Client: The target is a BFN domain-containing protein from a Planctomycetota bacterium.

Target sequence: MSRTLAHVTKLVQVDGHSHQLLHISEVDGERTLEVMIERNALIAIRSALVGEKNTRPITSDLCTSIIHGLNGTVHETEIHHFDNGTYFAELRLSDSSGKAISIDCRPSDAIAVCLQVNAPIYISETVWDKV

Starting nanobody, numbered sequentially: QVQLVESVGGLVQPGDSLRLSCAASGPNADIYLMAWFRQVPGKEREFVSHINRGGITKYADSVEGRFTISRDSAKRTVYLQMNTLAPEDTAAYYCAANRRYLDEDGNVKLSESWGQGTLVTVSS

Predicted starting complex, target first:
Amino acid sequence: MSRTLAHVTKLVQVDGHSHQLLHISEVDGERTLEVMIERNALIAIRSALVGEKNTRPITSDLCTSIIHGLNGTVHETEIHHFDNGTYFAELRLSDSSGKAISIDCRPSDAIAVCLQVNAPIYISETVWDKV
Amino acid sequence: QVQLVESVGGLVQPGDSLRLSCAASGPNADIYLMAWFRQVPGKEREFVSHINRGGITKYADSVEGRFTISRDSAKRTVYLQMNTLAPEDTAAYYCAANRRYLDEDGNVKLSESWGQGTLVTVSS
């Protein structure tokens, strides 16, 4: 299945709305995915991108700490499906023995985790075809 | 602007070890990648090693197994432990740091900072 490497290119705070916009663009192309995300997800992604400190660890920090505390490794995420306004992602990691593990995730959560550890983000061609 | 201050290098003998450090100071911004490069006079600056915020490391083939990069997040400092030094490791060593920021429109931008460089000489 074809997929392309992508990166976060823009975060847009929309005044008066509970939902914000995340822009994910192809690294070696011109296509851009716009994903509506909640305010808390925007905070998590912004923190991971620019390193703004939170007073206490937020949920994505805890996720990364749990993975590393169990000697796991985050390998990548892929946004692989879009259905009825919802994007679906997998967070792909391995345990301490090298066993592959795939976890269903919201794109915003998977991206926050991957940004924290500099893991790649992919978007499938099937998702590109639907946008 | 983030400022990077490398430790003093040195003159050592082949087979010796040396540890370099690079401390970041300046605006309260998190650095997502710190790296070491080196340059022999008359040649292009070449990659040595980097470490990201998650602790993932990468090494040039010429130093893998001999050099180790590490970081102390609390002190915003990266270290390069150089073991089994050889004359070909003689160079000016430079620390680099990358941070991301958001501009006024929310676009993700990159900022790259470099240290002044520190000389490591391995006598022949």

Consultant: All structures and outcomes here are predicted, not measured, and may not reflect real binding.

Client: In the first round, is N52Q with R53E predicted to improve on the starting nanobody?

Consultant: No, a step backward. Binder N52 and R53 hydrogen-bond to the backbone of target V117 and A48, respectively. Lengthening one and reversing the other's charge could disrupt both bonds, but the variant has no reliable placement to confirm that.

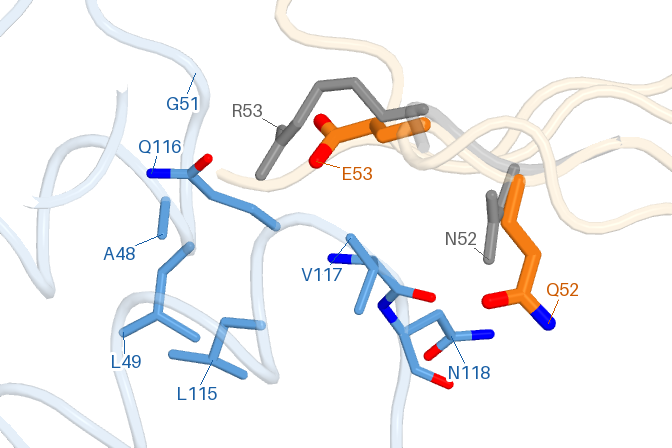
N52Q and R53E overlaid on the earlier pose near target A48, V117 and N118, with old side chains gray, new ones orange and target residues blue. The close-ups each come from a single predicted structure, whose polar contacts are dashed; some don't hold up in repeat predictions, and the text doesn't count them.

Client: Should R100S with G106L bind more or less avidly?

Consultant: Less avidly, by prediction. Binder R100 hydrogen-bonds to the backbone of target A48 and L49, while binder G106 pairs backbone to backbone with target L11. The new contacts are uncertain, though serine probably lacks arginine's reach.

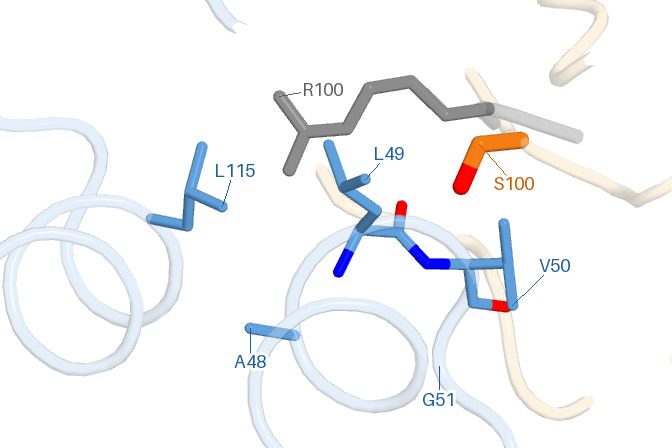
R100S overlaid on the earlier pose near target A48 and L49.

Client: What's the verdict on N107I with V108F?

Consultant: Unfavourable, with weaker predicted binding. Binder N107 rests on target K10, and binder V108 nestles against target V8, T9 and L49, sharing a backbone bond with T9. Phenylalanine may be too bulky there, but no dependable pose emerges.

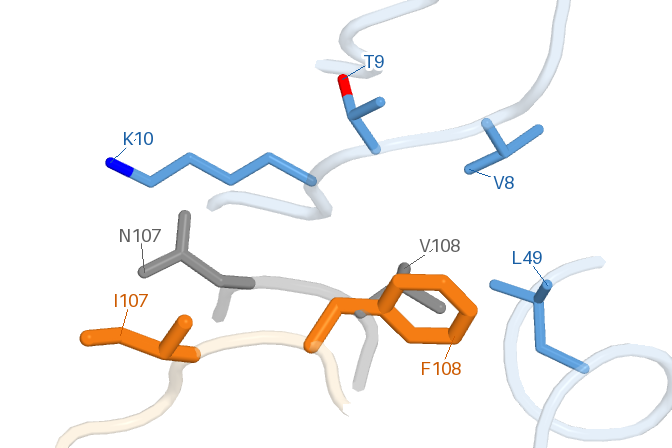
N107I and V108F overlaid on the earlier pose near target V8, T9, K10 and L49.

Client: Is R53M with V108F harmful or helpful to the complex?

Consultant: Harmful in the model, which cannot place the variant with confidence. Methionine cannot reproduce arginine's side-chain bond to target A48, and phenylalanine may again crowd the valine's site. Either could be responsible.

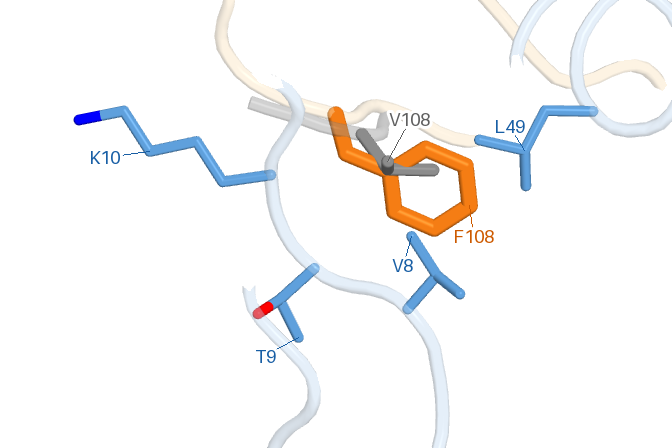
V108F overlaid on the earlier pose near target V8, T9 and L49.

Client: Does R100L with L102Y make a tighter or looser binder?

Consultant: Looser, as modelled, with an unsettled pose. Leucine has no side-chain donors for the target A48 and L49 backbone, while tyrosine puts a larger ring where binder L102 meets target R46.

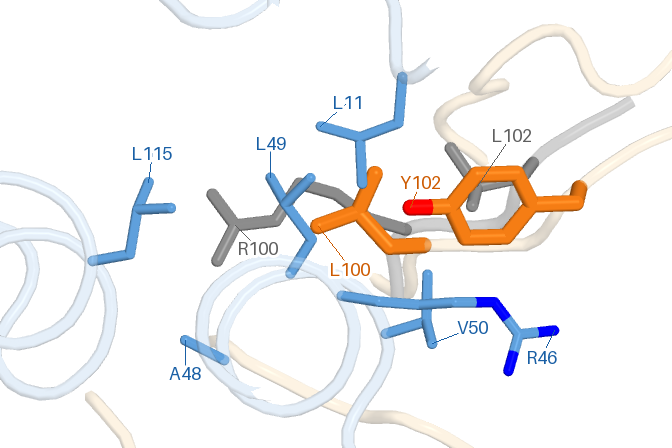
R100L and L102Y overlaid on the earlier pose near target R46, A48 and L49.

Client: Is R100I with V108N expected to be an improvement?

Consultant: No, a step backward, so the starting sequence remains the working design. The new contacts cannot be trusted, but isoleucine removes arginine's donors, and asparagine may be too polar beside target V8 and L49.

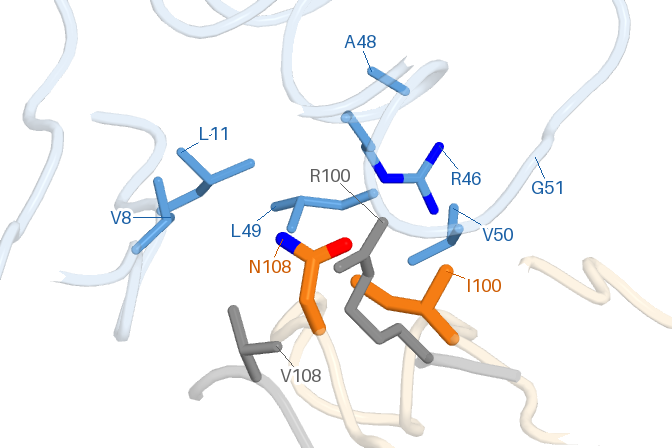
R100I and V108N overlaid on the earlier pose near target V8, A48 and L49.

Client: Would D30N with R53N bind more or less avidly?

Consultant: More avidly, by prediction, and both enter the working design. In CDR1, binder D30 simply lies against target G51, whereas N30 also contacts V50 and hydrogen-bonds to the A48 and L49 backbone. An amide can donate bonds that aspartate cannot. That may outweigh the losses in CDR2: binder N53 gives up the bond to target A48 and only grazes V117 and N118, and binder N52 loses its bond to target V117.

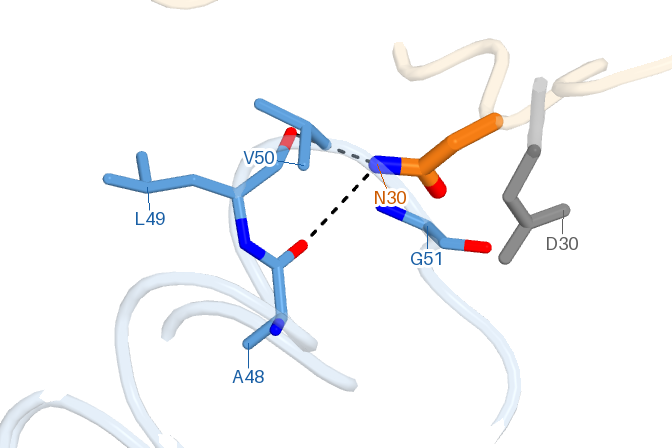
D30N beside target A48, L49, V50 and G51.

Client: What's the verdict on N30L, N52S, I56S and D105E together?

Consultant: Favourable: predicted binding improves, and all four are kept. Binder L30 loses the amide's bonds but still lies against target V50 and G51, a plausible home for a nonpolar side chain. Binder S52 retains contact with target N118, binder S56 now brushes target V117, and binder 105 stays marginal. These contacts do not clearly explain the gain.

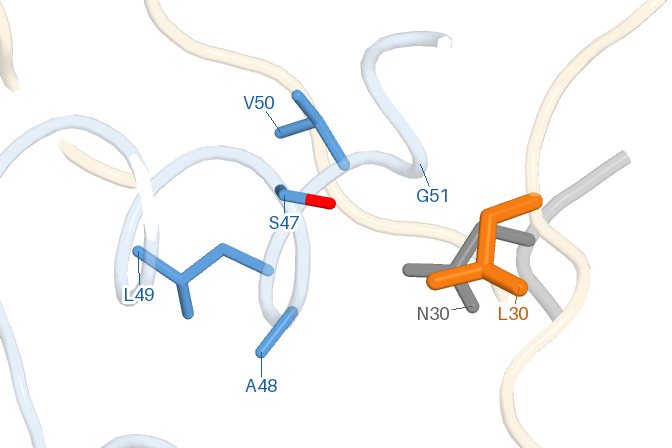
N30L beside target V50 and G51.

Client: Is combining G54L, S56V, L102Y and G106F harmful or helpful?

Consultant: Very harmful in the model, leaving no credible pose. Beforehand, binder G54 and S56 skim target V117, binder L102 meets target R46, and binder G106 bonds with target L11. All four mutations add bulk, so crowding is plausible, but none can be singled out.

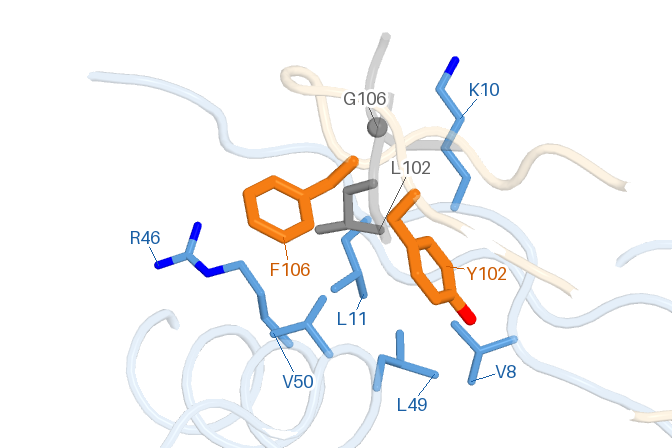
G106F and L102Y near target L11 and R46.

Client: Is the G106Q and N107E variant tighter or looser?

Consultant: Neither; predicted affinity roughly matches the working design, which stays. Binder Q106 preserves the backbone bond to target L11 and adds a hydrogen bond to R46, while binder E107 rests on target K10 as asparagine does. Glycine is apparently not essential here, and an extra bond need not bring a net gain.

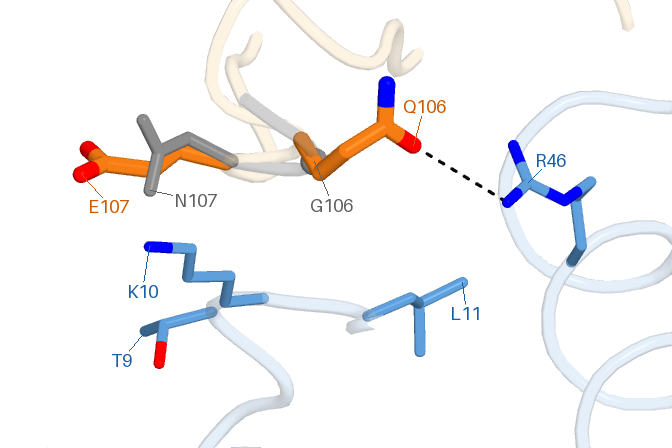
G106Q and N107E beside target K10, L11 and R46.

Client: Is G54F with E105D predicted to be an improvement?

Consultant: No, roughly equal, so neither is kept. Binder F54 settles against target T64, H68 and V117, where glycine makes little contact, but binder N53 loses a bond it has acquired to the target Q116 backbone. The effects may cancel. Either acid at binder 105 only skims target K10 and L11.

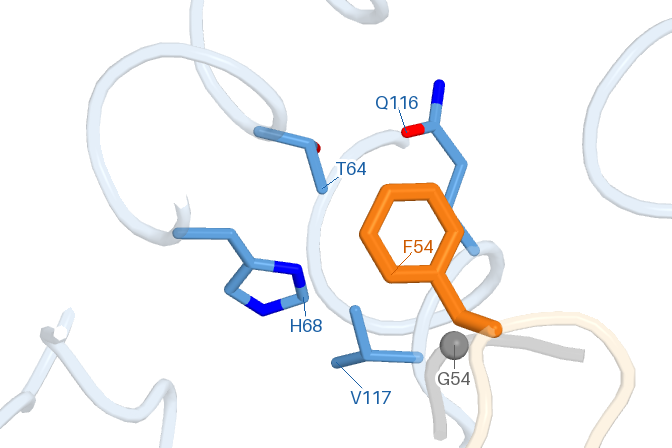
G54F beside target T64, H68, Q116 and V117.

Client: Should Y101W with N107Y bind more or less avidly?

Consultant: More avidly, as modelled, and both carry forward. Binder W101 only brushes target V50, like the tyrosine before it. Binder Y107 stays on target K10, where a ring may better cover lysine's aliphatic stem. Elsewhere, binder L33 gains contact with target N118, and binder S52 meets target V117 and bonds to the Q116 backbone, while binder N53 loses its bond there. The benefit may be partly indirect.

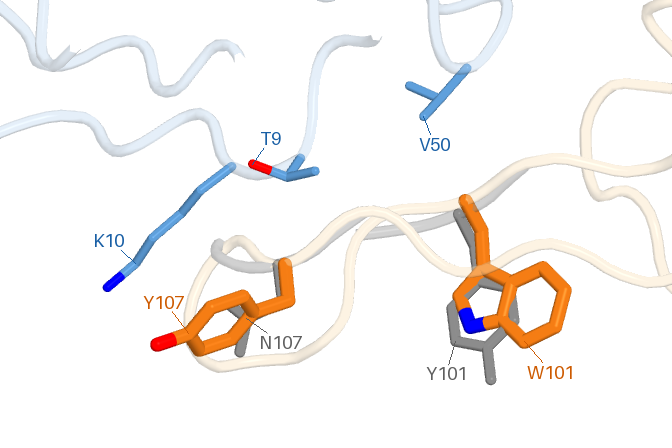
N107Y and Y101W near target K10 and V50.

Client: What's the verdict on L30N with Y107N?

Consultant: Unfavourable, with weaker binding expected. Binder N30 keeps target V50 but loses G51, without recovering its earlier hydrogen bonds. Binder N107 still meets target K10, though without the ring. Either reversion could matter.

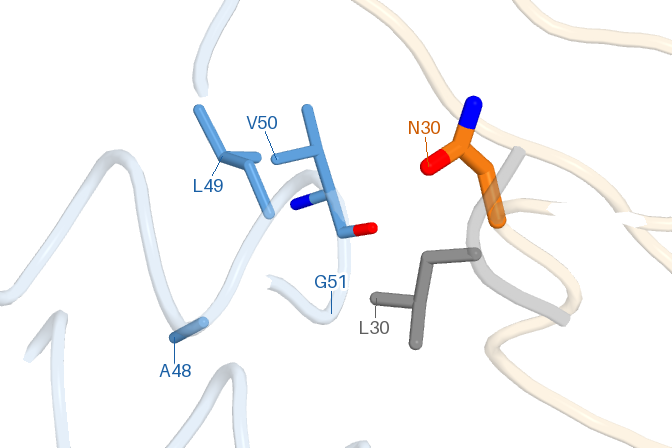
L30N beside target V50 and G51.

Client: Is L30N with E112D harmful or helpful?

Consultant: Harmful, by prediction. Binder N30 now hardly reaches target V50, whereas leucine covers both V50 and G51. Binder 112 has no stable target contact with either acid, so losing leucine is the likelier cause, although this round does not isolate it.

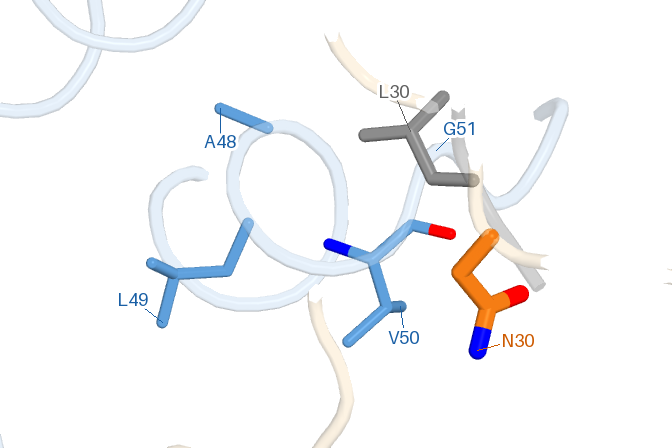
L30N near target A48, L49, V50 and G51.

Client: Which design comes out best overall?

Consultant: The one carrying D30L, N52S, R53N, I56S, Y101W, D105E and N107Y is the working design at this point, but any further round has to be compared with it.

Client: Is S52G with L102D tighter or looser than that design?

Consultant: Far looser, as predicted, with no reliable pose. Glycine removes the side chain of binder S52, which bonds to target Q116 and touches V117. Binder L102 now lies against target L11 and V50, where burying aspartate's charge would probably be costly.

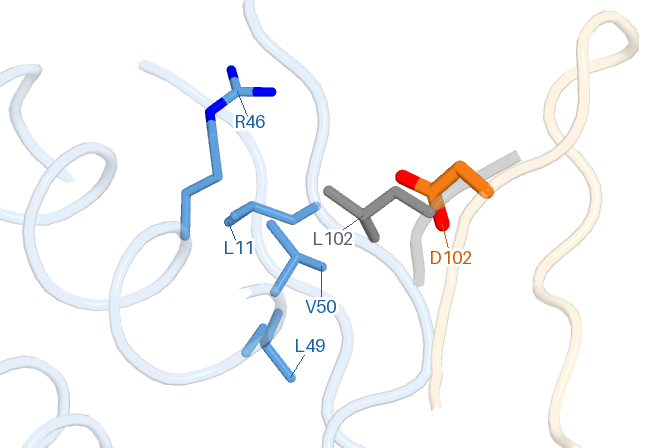
L102D overlaid on the earlier pose near target L11, R46 and V50.

Client: Where does that leave the nanobody?

Consultant: The working design is the overall best, predicted to be far better than the start, with moderate confidence in its interface.

Final sequence: QVQLVESVGGLVQPGDSLRLSCAASGPNALIYLMAWFRQVPGKEREFVSHISNGGSTKYADSVEGRFTISRDSAKRTVYLQMNTLAPEDTAAYYCAANRRWLDEEGYVKLSESWGQGTLVTVSS

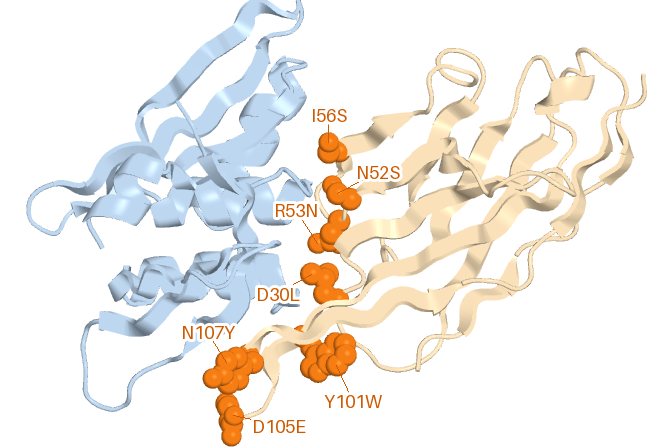
The final complex, with the target pale blue, the binder pale orange and side chains that differ from the start as orange spheres.

Client: What does this target want from a binder?

Consultant: The predictions favor a CDR3 whose backbone at 106 and 108 pairs with the target strand at L11 and T9. Around that, they favor arginine at binder 100 for the target A48 and L49 backbone, leucine at binder 102 against target L11 and V50, compact valine at binder 108, and perhaps an aromatic at binder 107 over target K10. In the other loops, leucine at binder 30 suits target V50 and G51, and small polar residues at binder 52 and 56 fit beside target V117.

They argue against replacing binder R100, putting a ring or charge at binder 102, or making binder 108 bulky or polar. Since the mutations come in combinations, each of these preferences is an inference.